# Side-chain choices in a nanobody against a Clavibacter DUF3107 protein

The target was a DUF3107 domain-containing protein from Clavibacter. Its site combined a largely nonpolar helical surface with a neighbouring strand, and the binder was a nanobody of 126 residues. All structures and outcomes described here were predicted by computer, and none was verified in the laboratory.

Target sequence: MEIRIGLVNTARELSFSTKQTPEEVQETVAAAVRDAAPFISFTDDKGATHLAVTAHLAYVELGSADAPRIGFVR

Starting nanobody: QVQLVESGGGLVQPGGSLRLSCVASGFGKKLFLYEYMGWFRQAPGKEREGLSRINDLSEDDTSYSDSVKGRFTISRDNAKNTVYLQMNSLKPEDTAVYYCARGRGRSFDPEEYAYWGQGTQVTVSS

Predicted starting complex, target first:
């Protein structure tokens, strides 16, 4: 599954593939917000860890089909 | 462009049930950490009253006003971009136009919500 993470005050997204289900990723983010955790850890499909500052996250998009490539078209 | 469209209103007898739906468009499949969907109602001659709200990301982050707690349940289906209000044990006092709203939603203050649907009529009468 592809996950995209939108950050506050920027149009850039973090993007990676994960073996986690949409429900697992959604709960990871919800738990971090609920527990006031300073960081959220995401694991990609190769076992690498991606850290994001919880306060900087604006949204998550689960199961996106296309990679972000629109920025070079301008 | 964000649009909110309510449906499921109608006429029902006291003690009956209705399920309202609110379809949101303009967000794709994004789940926003600090946005809420809310249900409000307005009876003739009264101010708009907040009923329930649910966080866009966390389905367990829900709130209810005292007037509907225990009778109404808010829920969501992210695959359909839809928020629901299950209304049970309906009373004549529940007669109103029901509105779906979206915004920062830190409270039931209507000013916390930037986007509003056009409303659906619910009438509870014998």
């Amino acid at each position: 599954m592809e996950i995209r993470i939108g950050l506050v005050n920027t149009a850039r997204e973090l993007s990676f593939s994960t073996k986690q289900t949409p429900e697992e990723v959604q709960e990871t983010v919800a738990a971090a917000v609920r527990d006031a955790a300073p960081f959220i850890s995401f694991t990609d499909d190769k076992g690498a860890t991606h850290l994001a500052v919880t306060a900087h996250l604006a949204y998550v998009e689960l199961g996106s089909a296309d990679a972000p490539r629109i920025g070079f078209v301008r | 462009q964000v649009q909110l469209v309510e449906s499921g209103g109608g006429l029902v007898q006291p003690g009956g049930s209705l399920r309202l739906s609110c379809v949101a468009s303009g967000f794709g499949k994004k789940l926003f950490l600090y946005e809420y969907m809310g249900w409000f109602r307005q009876a003739p001659g009264k101010e708009r009253e907040g009923l329930s709200r649910i966080n866009d990301l966390s389905e367990d982050d829900t709130s209810y006003s005292d007037s509907v707690k225990g009778r109404f349940t808010i829920s969501r289906d992210n695959a359909k971009n839809t928020v629901y209000l299950q209304m049970n044990s309906l009373k004549p006092e529940d007669t109103a136009v029901y509105y779906c709203a979206r915004g920062r939603g830190r409270s039931f203050d209507p000013e916390e919500y930037a986007y509003w649907g056009q409303g659906t009529q619910v009438t509870v009468s014998s």

Residues were numbered sequentially along each chain, without an antibody numbering scheme.

At the start, the binder's CDR1 loop lay along the strand, with Leu31 and Leu33 forming backbone hydrogen bonds to target Val60 and Ala58, respectively. CDR2 met the helix bearing target Gln26, Val29 and Ala30. Each mutant was made from, and compared with, the best design so far, called the reference.

## 1. Serine in place of Lys30

Of the two, the reference and the mutant with serine in place of Lys30, the better predicted binder was by far the reference. This CDR1 lysine had rested against target Tyr59 and Glu61, whereas the mutant could not be placed reliably. Serine probably lacked the length to cover the ring and the charge to complement the glutamate.

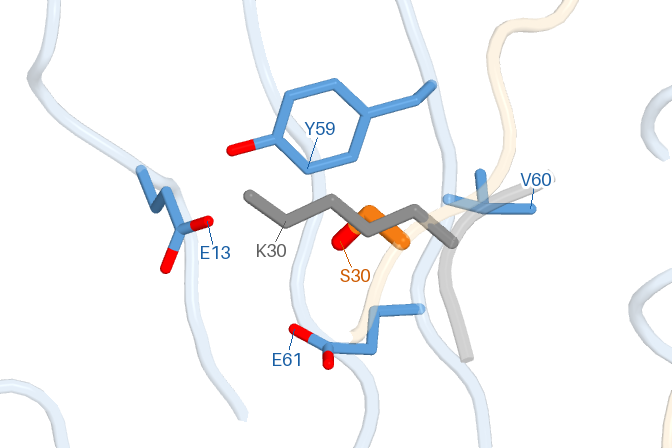
Serine (orange) in place of binder Lys30 (gray), overlaid on the reference pose, with target Glu13, Tyr59, Val60 and Glu61 in blue. In every panel, a dashed line is a polar contact in that particular model; the text goes by what most predictions agree on, which may be fewer bonds.

## 2. Aspartate in place of Leu33

Aspartate in place of Leu33 was evaluated for its effect on binding, and the prediction was strongly unfavorable. The CDR1 leucine had nestled among target Val29, Val33, Leu57 and Tyr59, between helix and strand. No dependable binding mode emerged with aspartate, plausibly because burying a charge among nonpolar groups is costly.

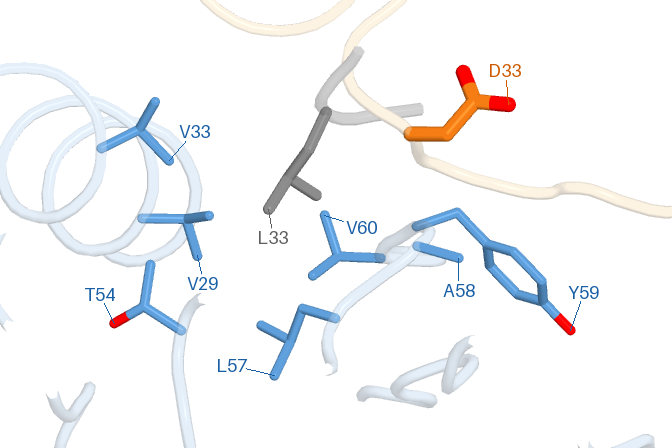
Aspartate in place of binder Leu33, overlaid on the reference pose near target Val29, Val33, Leu57 and Tyr59.

## 3. Leucine in place of Lys30

With leucine in place of Lys30, the nanobody was predicted to be a far looser partner. Its position on the target became uncertain. Nonpolar bulk alone apparently could not substitute for lysine's long, positively charged side chain beside target Tyr59 and Glu61.

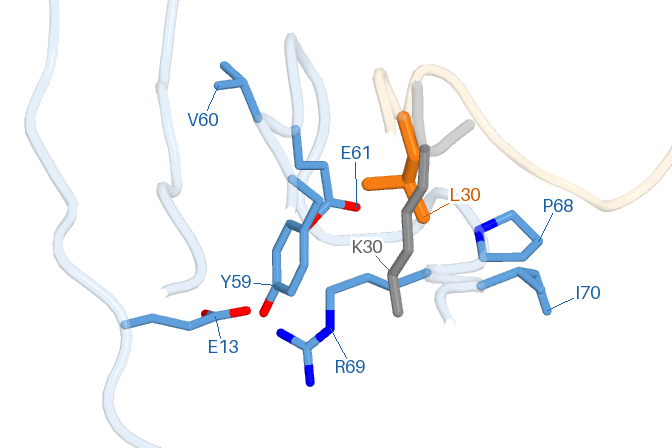
Leucine in place of binder Lys30, with target Glu13, Tyr59 and Glu61.

## 4. Valine in place of Leu57

With valine in place of binder Leu57, binding was expected to increase relative to the reference. Like leucine, this CDR2 valine touched target Val29 and Ala30 and hydrogen-bonded through its backbone to target Gln26. The unchanged contacts did not explain the gain, although the shorter side chain may have fitted the helix more comfortably. This mutant became the reference.

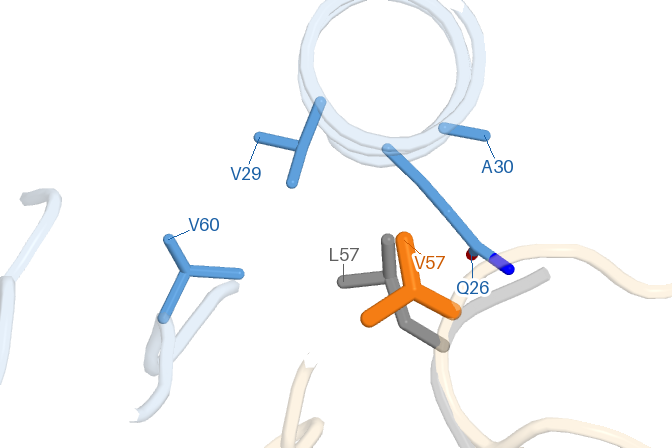
Valine in place of binder Leu57, with target Gln26, Val29 and Ala30.

## 5. Serine in place of Val57

With serine in place of Val57, the complex was predicted to form less readily. Serine only grazed target Val29, Ala30 and Val33, and the hydrogen bond to target Gln26 disappeared. Elsewhere, binder Lys29 gained a backbone hydrogen bond with target Leu62, binder Leu31 leaned on that same residue, and binder Tyr34 hydrogen-bonded to the backbone of target Thr54. These additions apparently failed to offset the looser fit against the helix.

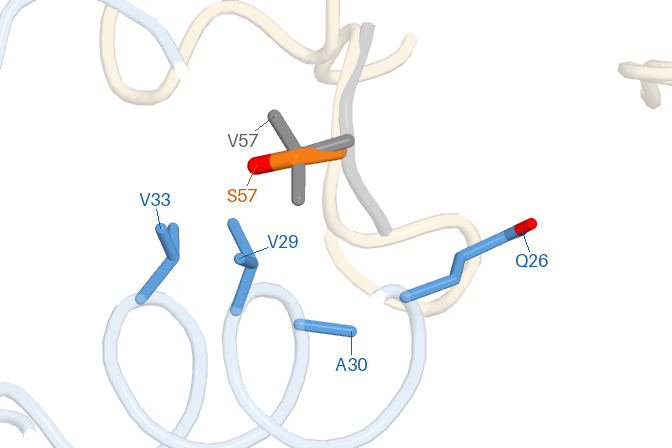
Serine in place of binder Val57, with target Gln26, Val29, Ala30 and Val33.

## 6. Leucine in place of Lys30, alongside Val57

When the Val57 reference carried leucine in place of Lys30, its predicted affinity fell sharply. Lysine's contacts with target Tyr59 and Glu61 again gave way to an uncertain complex, so the CDR2 improvement had not made this replacement tolerable.

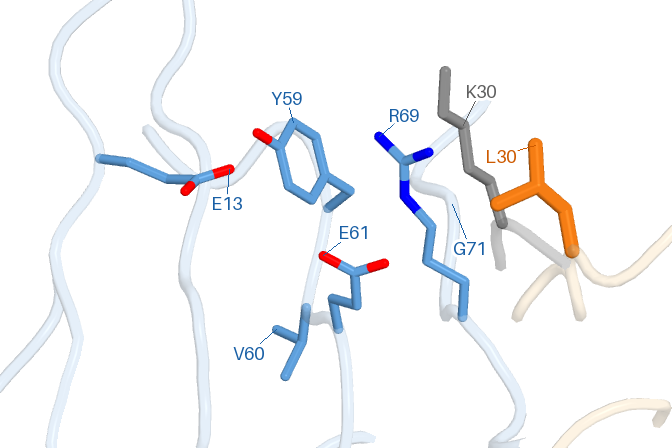
Leucine in place of binder Lys30, with target Tyr59, Val60 and Glu61.

## 7. Isoleucine in place of Phe32

Between the reference and the mutant with isoleucine in place of Phe32, the prediction heavily favored the reference. The CDR1 phenylalanine had lain against target Tyr59, and without it no convincing arrangement was found. Isoleucine is also hydrophobic, which suggested that the flat aromatic ring mattered.

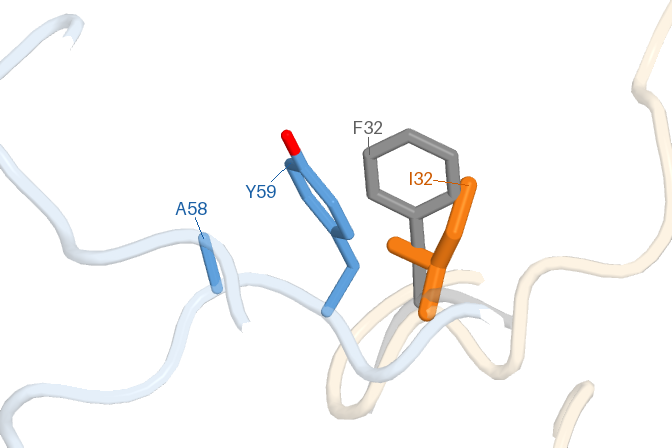
Isoleucine in place of binder Phe32, with target Ala58 and Tyr59.

## 8. Tryptophan in place of Tyr34

Tryptophan in place of Tyr34 was assessed, and its computed effect on binding was favorable. The CDR1 tyrosine had merely brushed target Val33, Thr54 and Leu57. Tryptophan settled against the first two and hydrogen-bonded to the backbone of the third, while binder Ser58 gained contact with target Ala30. The indole probably helped by offering both a broad surface and an NH donor. The new reference carried Trp34 and Val57.

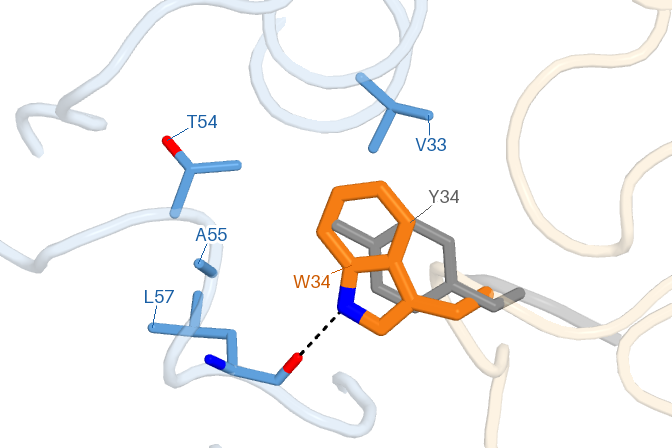
Tryptophan in place of binder Tyr34, with target Val33, Thr54 and Leu57.

## 9. Tyrosine in place of Asn55

Tyrosine in place of Asn55 made the nanobody a much tighter predicted partner. The CDR2 asparagine had scarcely reached target Val33, whereas tyrosine covered both target Ala30 and Val33. Its ring probably suited this nonpolar patch better than a small polar amide did.

Nearby, binder Leu31 gained packing against target Val60, as did binder Val57 against target Gln26, while binder Ser58 lost its contact with target Ala30. Tyr55 joined Trp34 and Val57 in the reference.

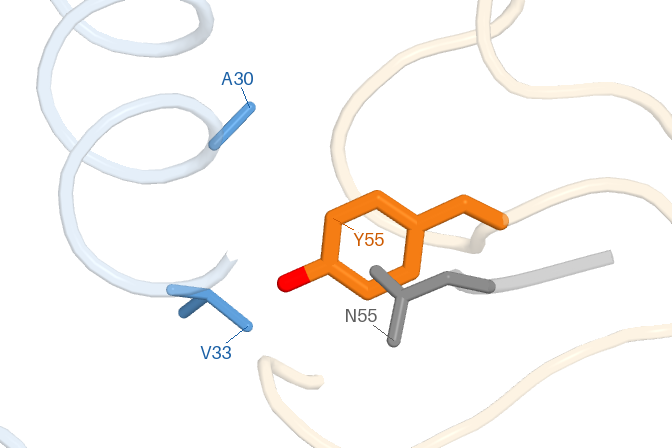
Tyrosine in place of binder Asn55, with target Ala30 and Val33.

## 10. Phenylalanine in place of Leu33

With phenylalanine in place of Leu33, binding was expected to drop far below that of the reference. Leucine had fitted among target Val29, Val33, Leu57 and Tyr59, but the mutant had no well-defined placement. The rigid ring may have been too large for that hollow.

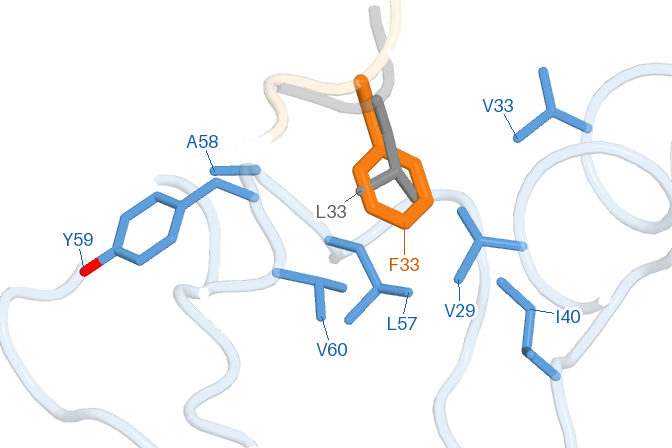
Phenylalanine in place of binder Leu33, with target Val29, Val33, Ile40, Leu57 and Tyr59.

## 11. Phenylalanine in place of Trp34

With phenylalanine in place of Trp34, the modelled complex formed much less readily. Contact with target Val33 survived, but the packing against target Thr54 and the hydrogen bond to target Leu57 were lost. Both losses were consistent with a smaller ring that has no donor group.

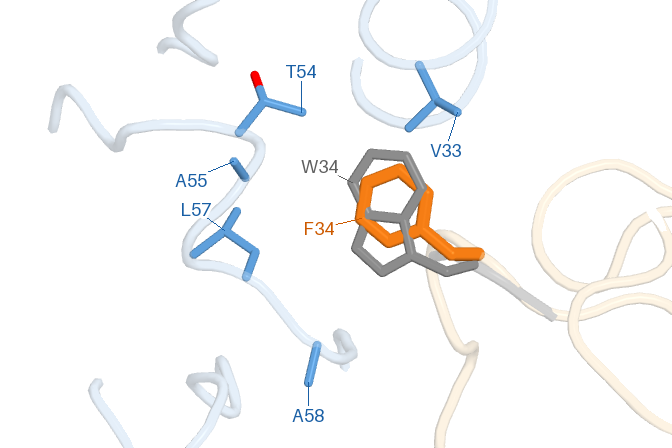
Phenylalanine in place of binder Trp34, with target Val33, Thr54 and Leu57.

## 12. Leucine in place of Val57

When the binder carried leucine in place of Val57, restoring the starting residue, its computed affinity fell steeply. Leucine kept the backbone hydrogen bond to target Gln26 and the contacts with target Val29 and Ala30. However, it no longer packed against that glutamine, and binder Leu31 lost its packing against target Val60. The longer side chain may have disturbed the seating of both loops.

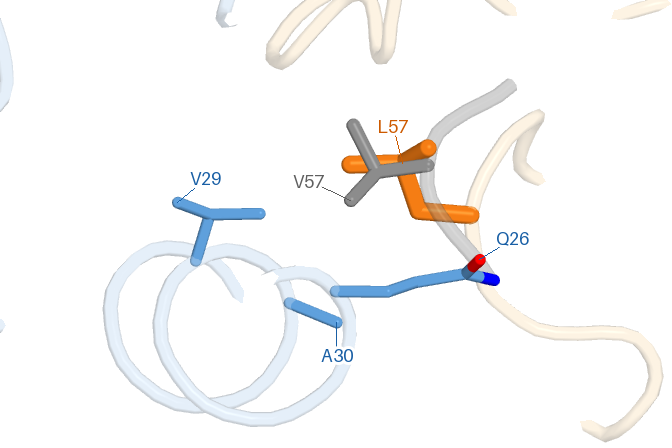
Leucine in place of binder Val57, with target Gln26, Val29 and Ala30.

## 13. Lysine in place of Val57

Of the reference and the mutant with lysine in place of Val57, the reference was much the better predicted binder. Valine had sat closely against target Gln26, Val29 and Ala30, while lysine left the complex unresolved. Its length and charge were both plausible liabilities there.

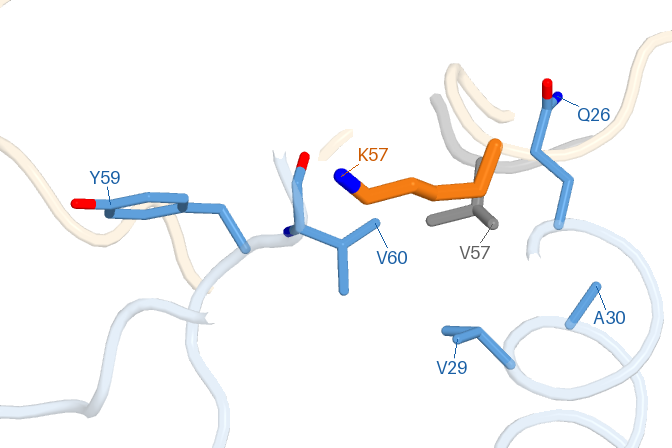
Lysine in place of binder Val57, overlaid on the reference pose near target Gln26, Val29 and Ala30.

## 14. Threonine in place of Val57

For threonine in place of Val57, the predicted effect on binding was highly unfavorable, and no trustworthy pose remained. Threonine resembles valine in shape but exchanges a methyl for a hydroxyl, so the surface at target Val29 and Ala30 seemed to need a nonpolar partner. The contacts did not explain why the setback exceeded that of serine, which was tried on an earlier reference.

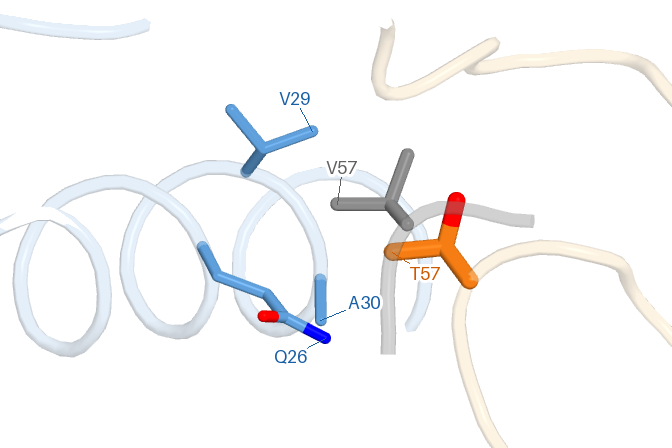
Threonine in place of binder Val57, with target Gln26, Val29 and Ala30.

## 15. Isoleucine in place of Leu33

Isoleucine in place of Leu33 gave the target a looser predicted partner. It retained the backbone hydrogen bond with target Ala58 and the contacts with target Val29, Leu57 and Tyr59, but traded packing against target Val33 for Ala58. Binder Val57 also lost contact with target Ala30. Branching closer to the backbone apparently spoiled the fit to the helix, even at the same side-chain size.

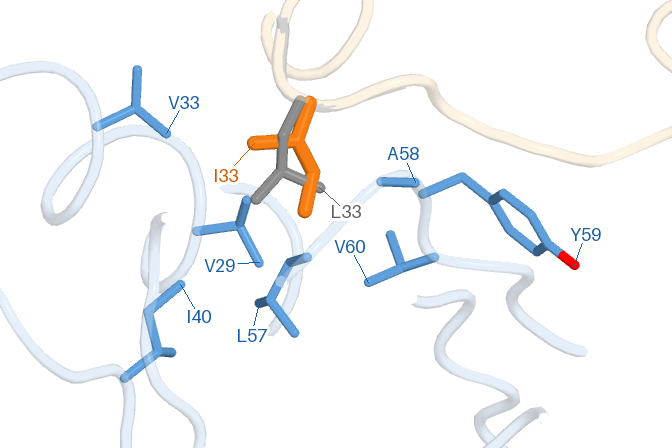
Isoleucine in place of binder Leu33, with target Val29, Val33, Leu57, Ala58 and Tyr59.

## 16. Tryptophan in place of Leu33

With tryptophan in place of Leu33, binding was expected to decrease greatly. Leucine's fit between the target's helix and strand gave way to an undetermined binding mode. As with phenylalanine, excess bulk was the likely cause.

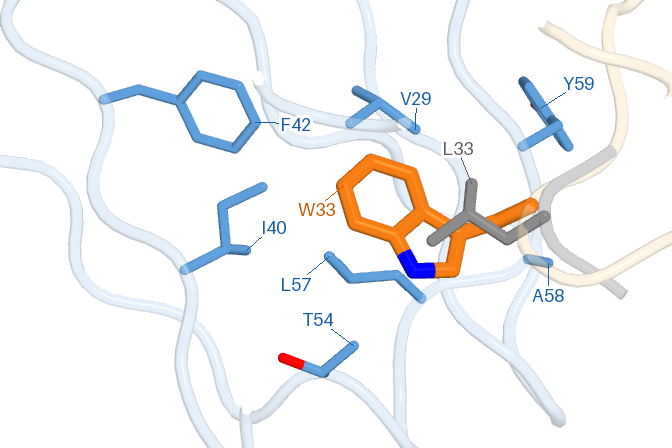
Tryptophan in place of binder Leu33, with target Val29, Ile40, Phe42, Leu57 and Tyr59.

## 17. Methionine in place of Trp34

With methionine in place of Trp34, the complex was predicted to form far less readily, and its geometry was uncertain. A slender, flexible chain presumably could not reproduce the indole's coverage of target Val33 and Thr54, and it offered no side-chain donor for the backbone of target Leu57.

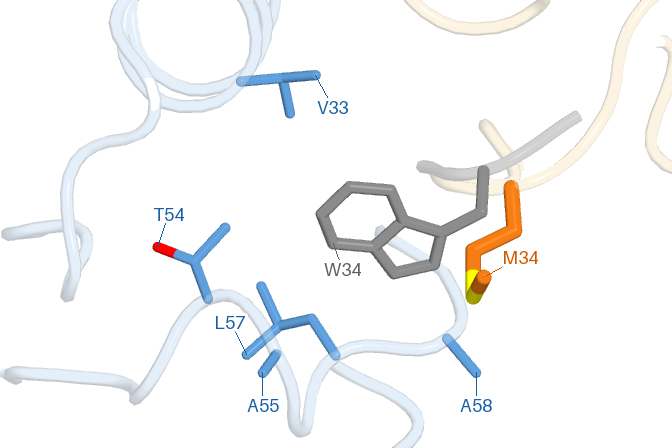
Methionine in place of binder Trp34, with target Val33, Thr54 and Leu57.

## 18. Proline in place of Lys30

When the binder carried proline in place of Lys30, its predicted affinity dropped sharply. The mutant could not be positioned with confidence. Proline removed the long side chain that had met target Tyr59 and Glu61, and may also have distorted the backbone beside binder Leu31, which paired with the target strand.

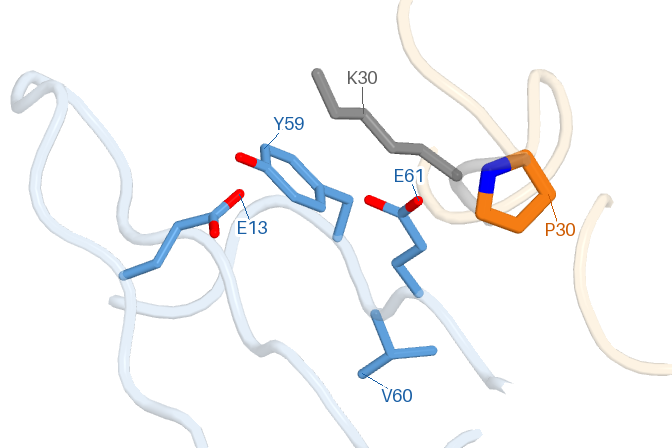
Proline in place of binder Lys30, overlaid on the reference pose near target Tyr59, Val60 and Glu61.

## The resulting design and what the target favored

The best design carried tryptophan in place of Tyr34, tyrosine in place of Asn55 and valine in place of Leu57. It was predicted to bind far better than the starting nanobody, and its interface was modelled with confidence.

Final nanobody: QVQLVESGGGLVQPGGSLRLSCVASGFGKKLFLWEYMGWFRQAPGKEREGLSRIYDVSEDDTSYSDSVKGRFTISRDNAKNTVYLQMNSLKPEDTAVYYCARGRGRSFDPEEYAYWGQGTQVTVSS

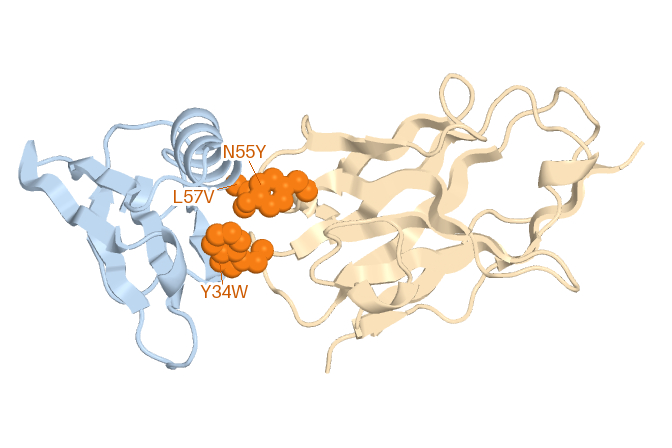
The whole final complex, with the target in pale blue, the binder in pale orange, and binder Trp34, Tyr55 and Val57 as orange spheres.

Along the strand, the predictions favored a CDR1 whose Leu31 and Leu33 kept their backbone hydrogen bonds to target Val60 and Ala58. They preferred a long, positive lysine at binder position 30, beside target Tyr59 and Glu61, and an aromatic ring at position 32, against the same tyrosine. Leucine at binder position 33 best suited the hollow between helix and strand.

On the helical surface, they favored tryptophan at binder position 34 for broad packing and a hydrogen bond, tyrosine at 55 over target Ala30 and Val33, and a compact, nonpolar valine at 57.

The binder choices to avoid, by these predictions, were serine, leucine or proline at 30; isoleucine at 32; negative charge, aromatic bulk or altered branching at 33; smaller substitutes for tryptophan at 34; and polar or longer side chains at 57.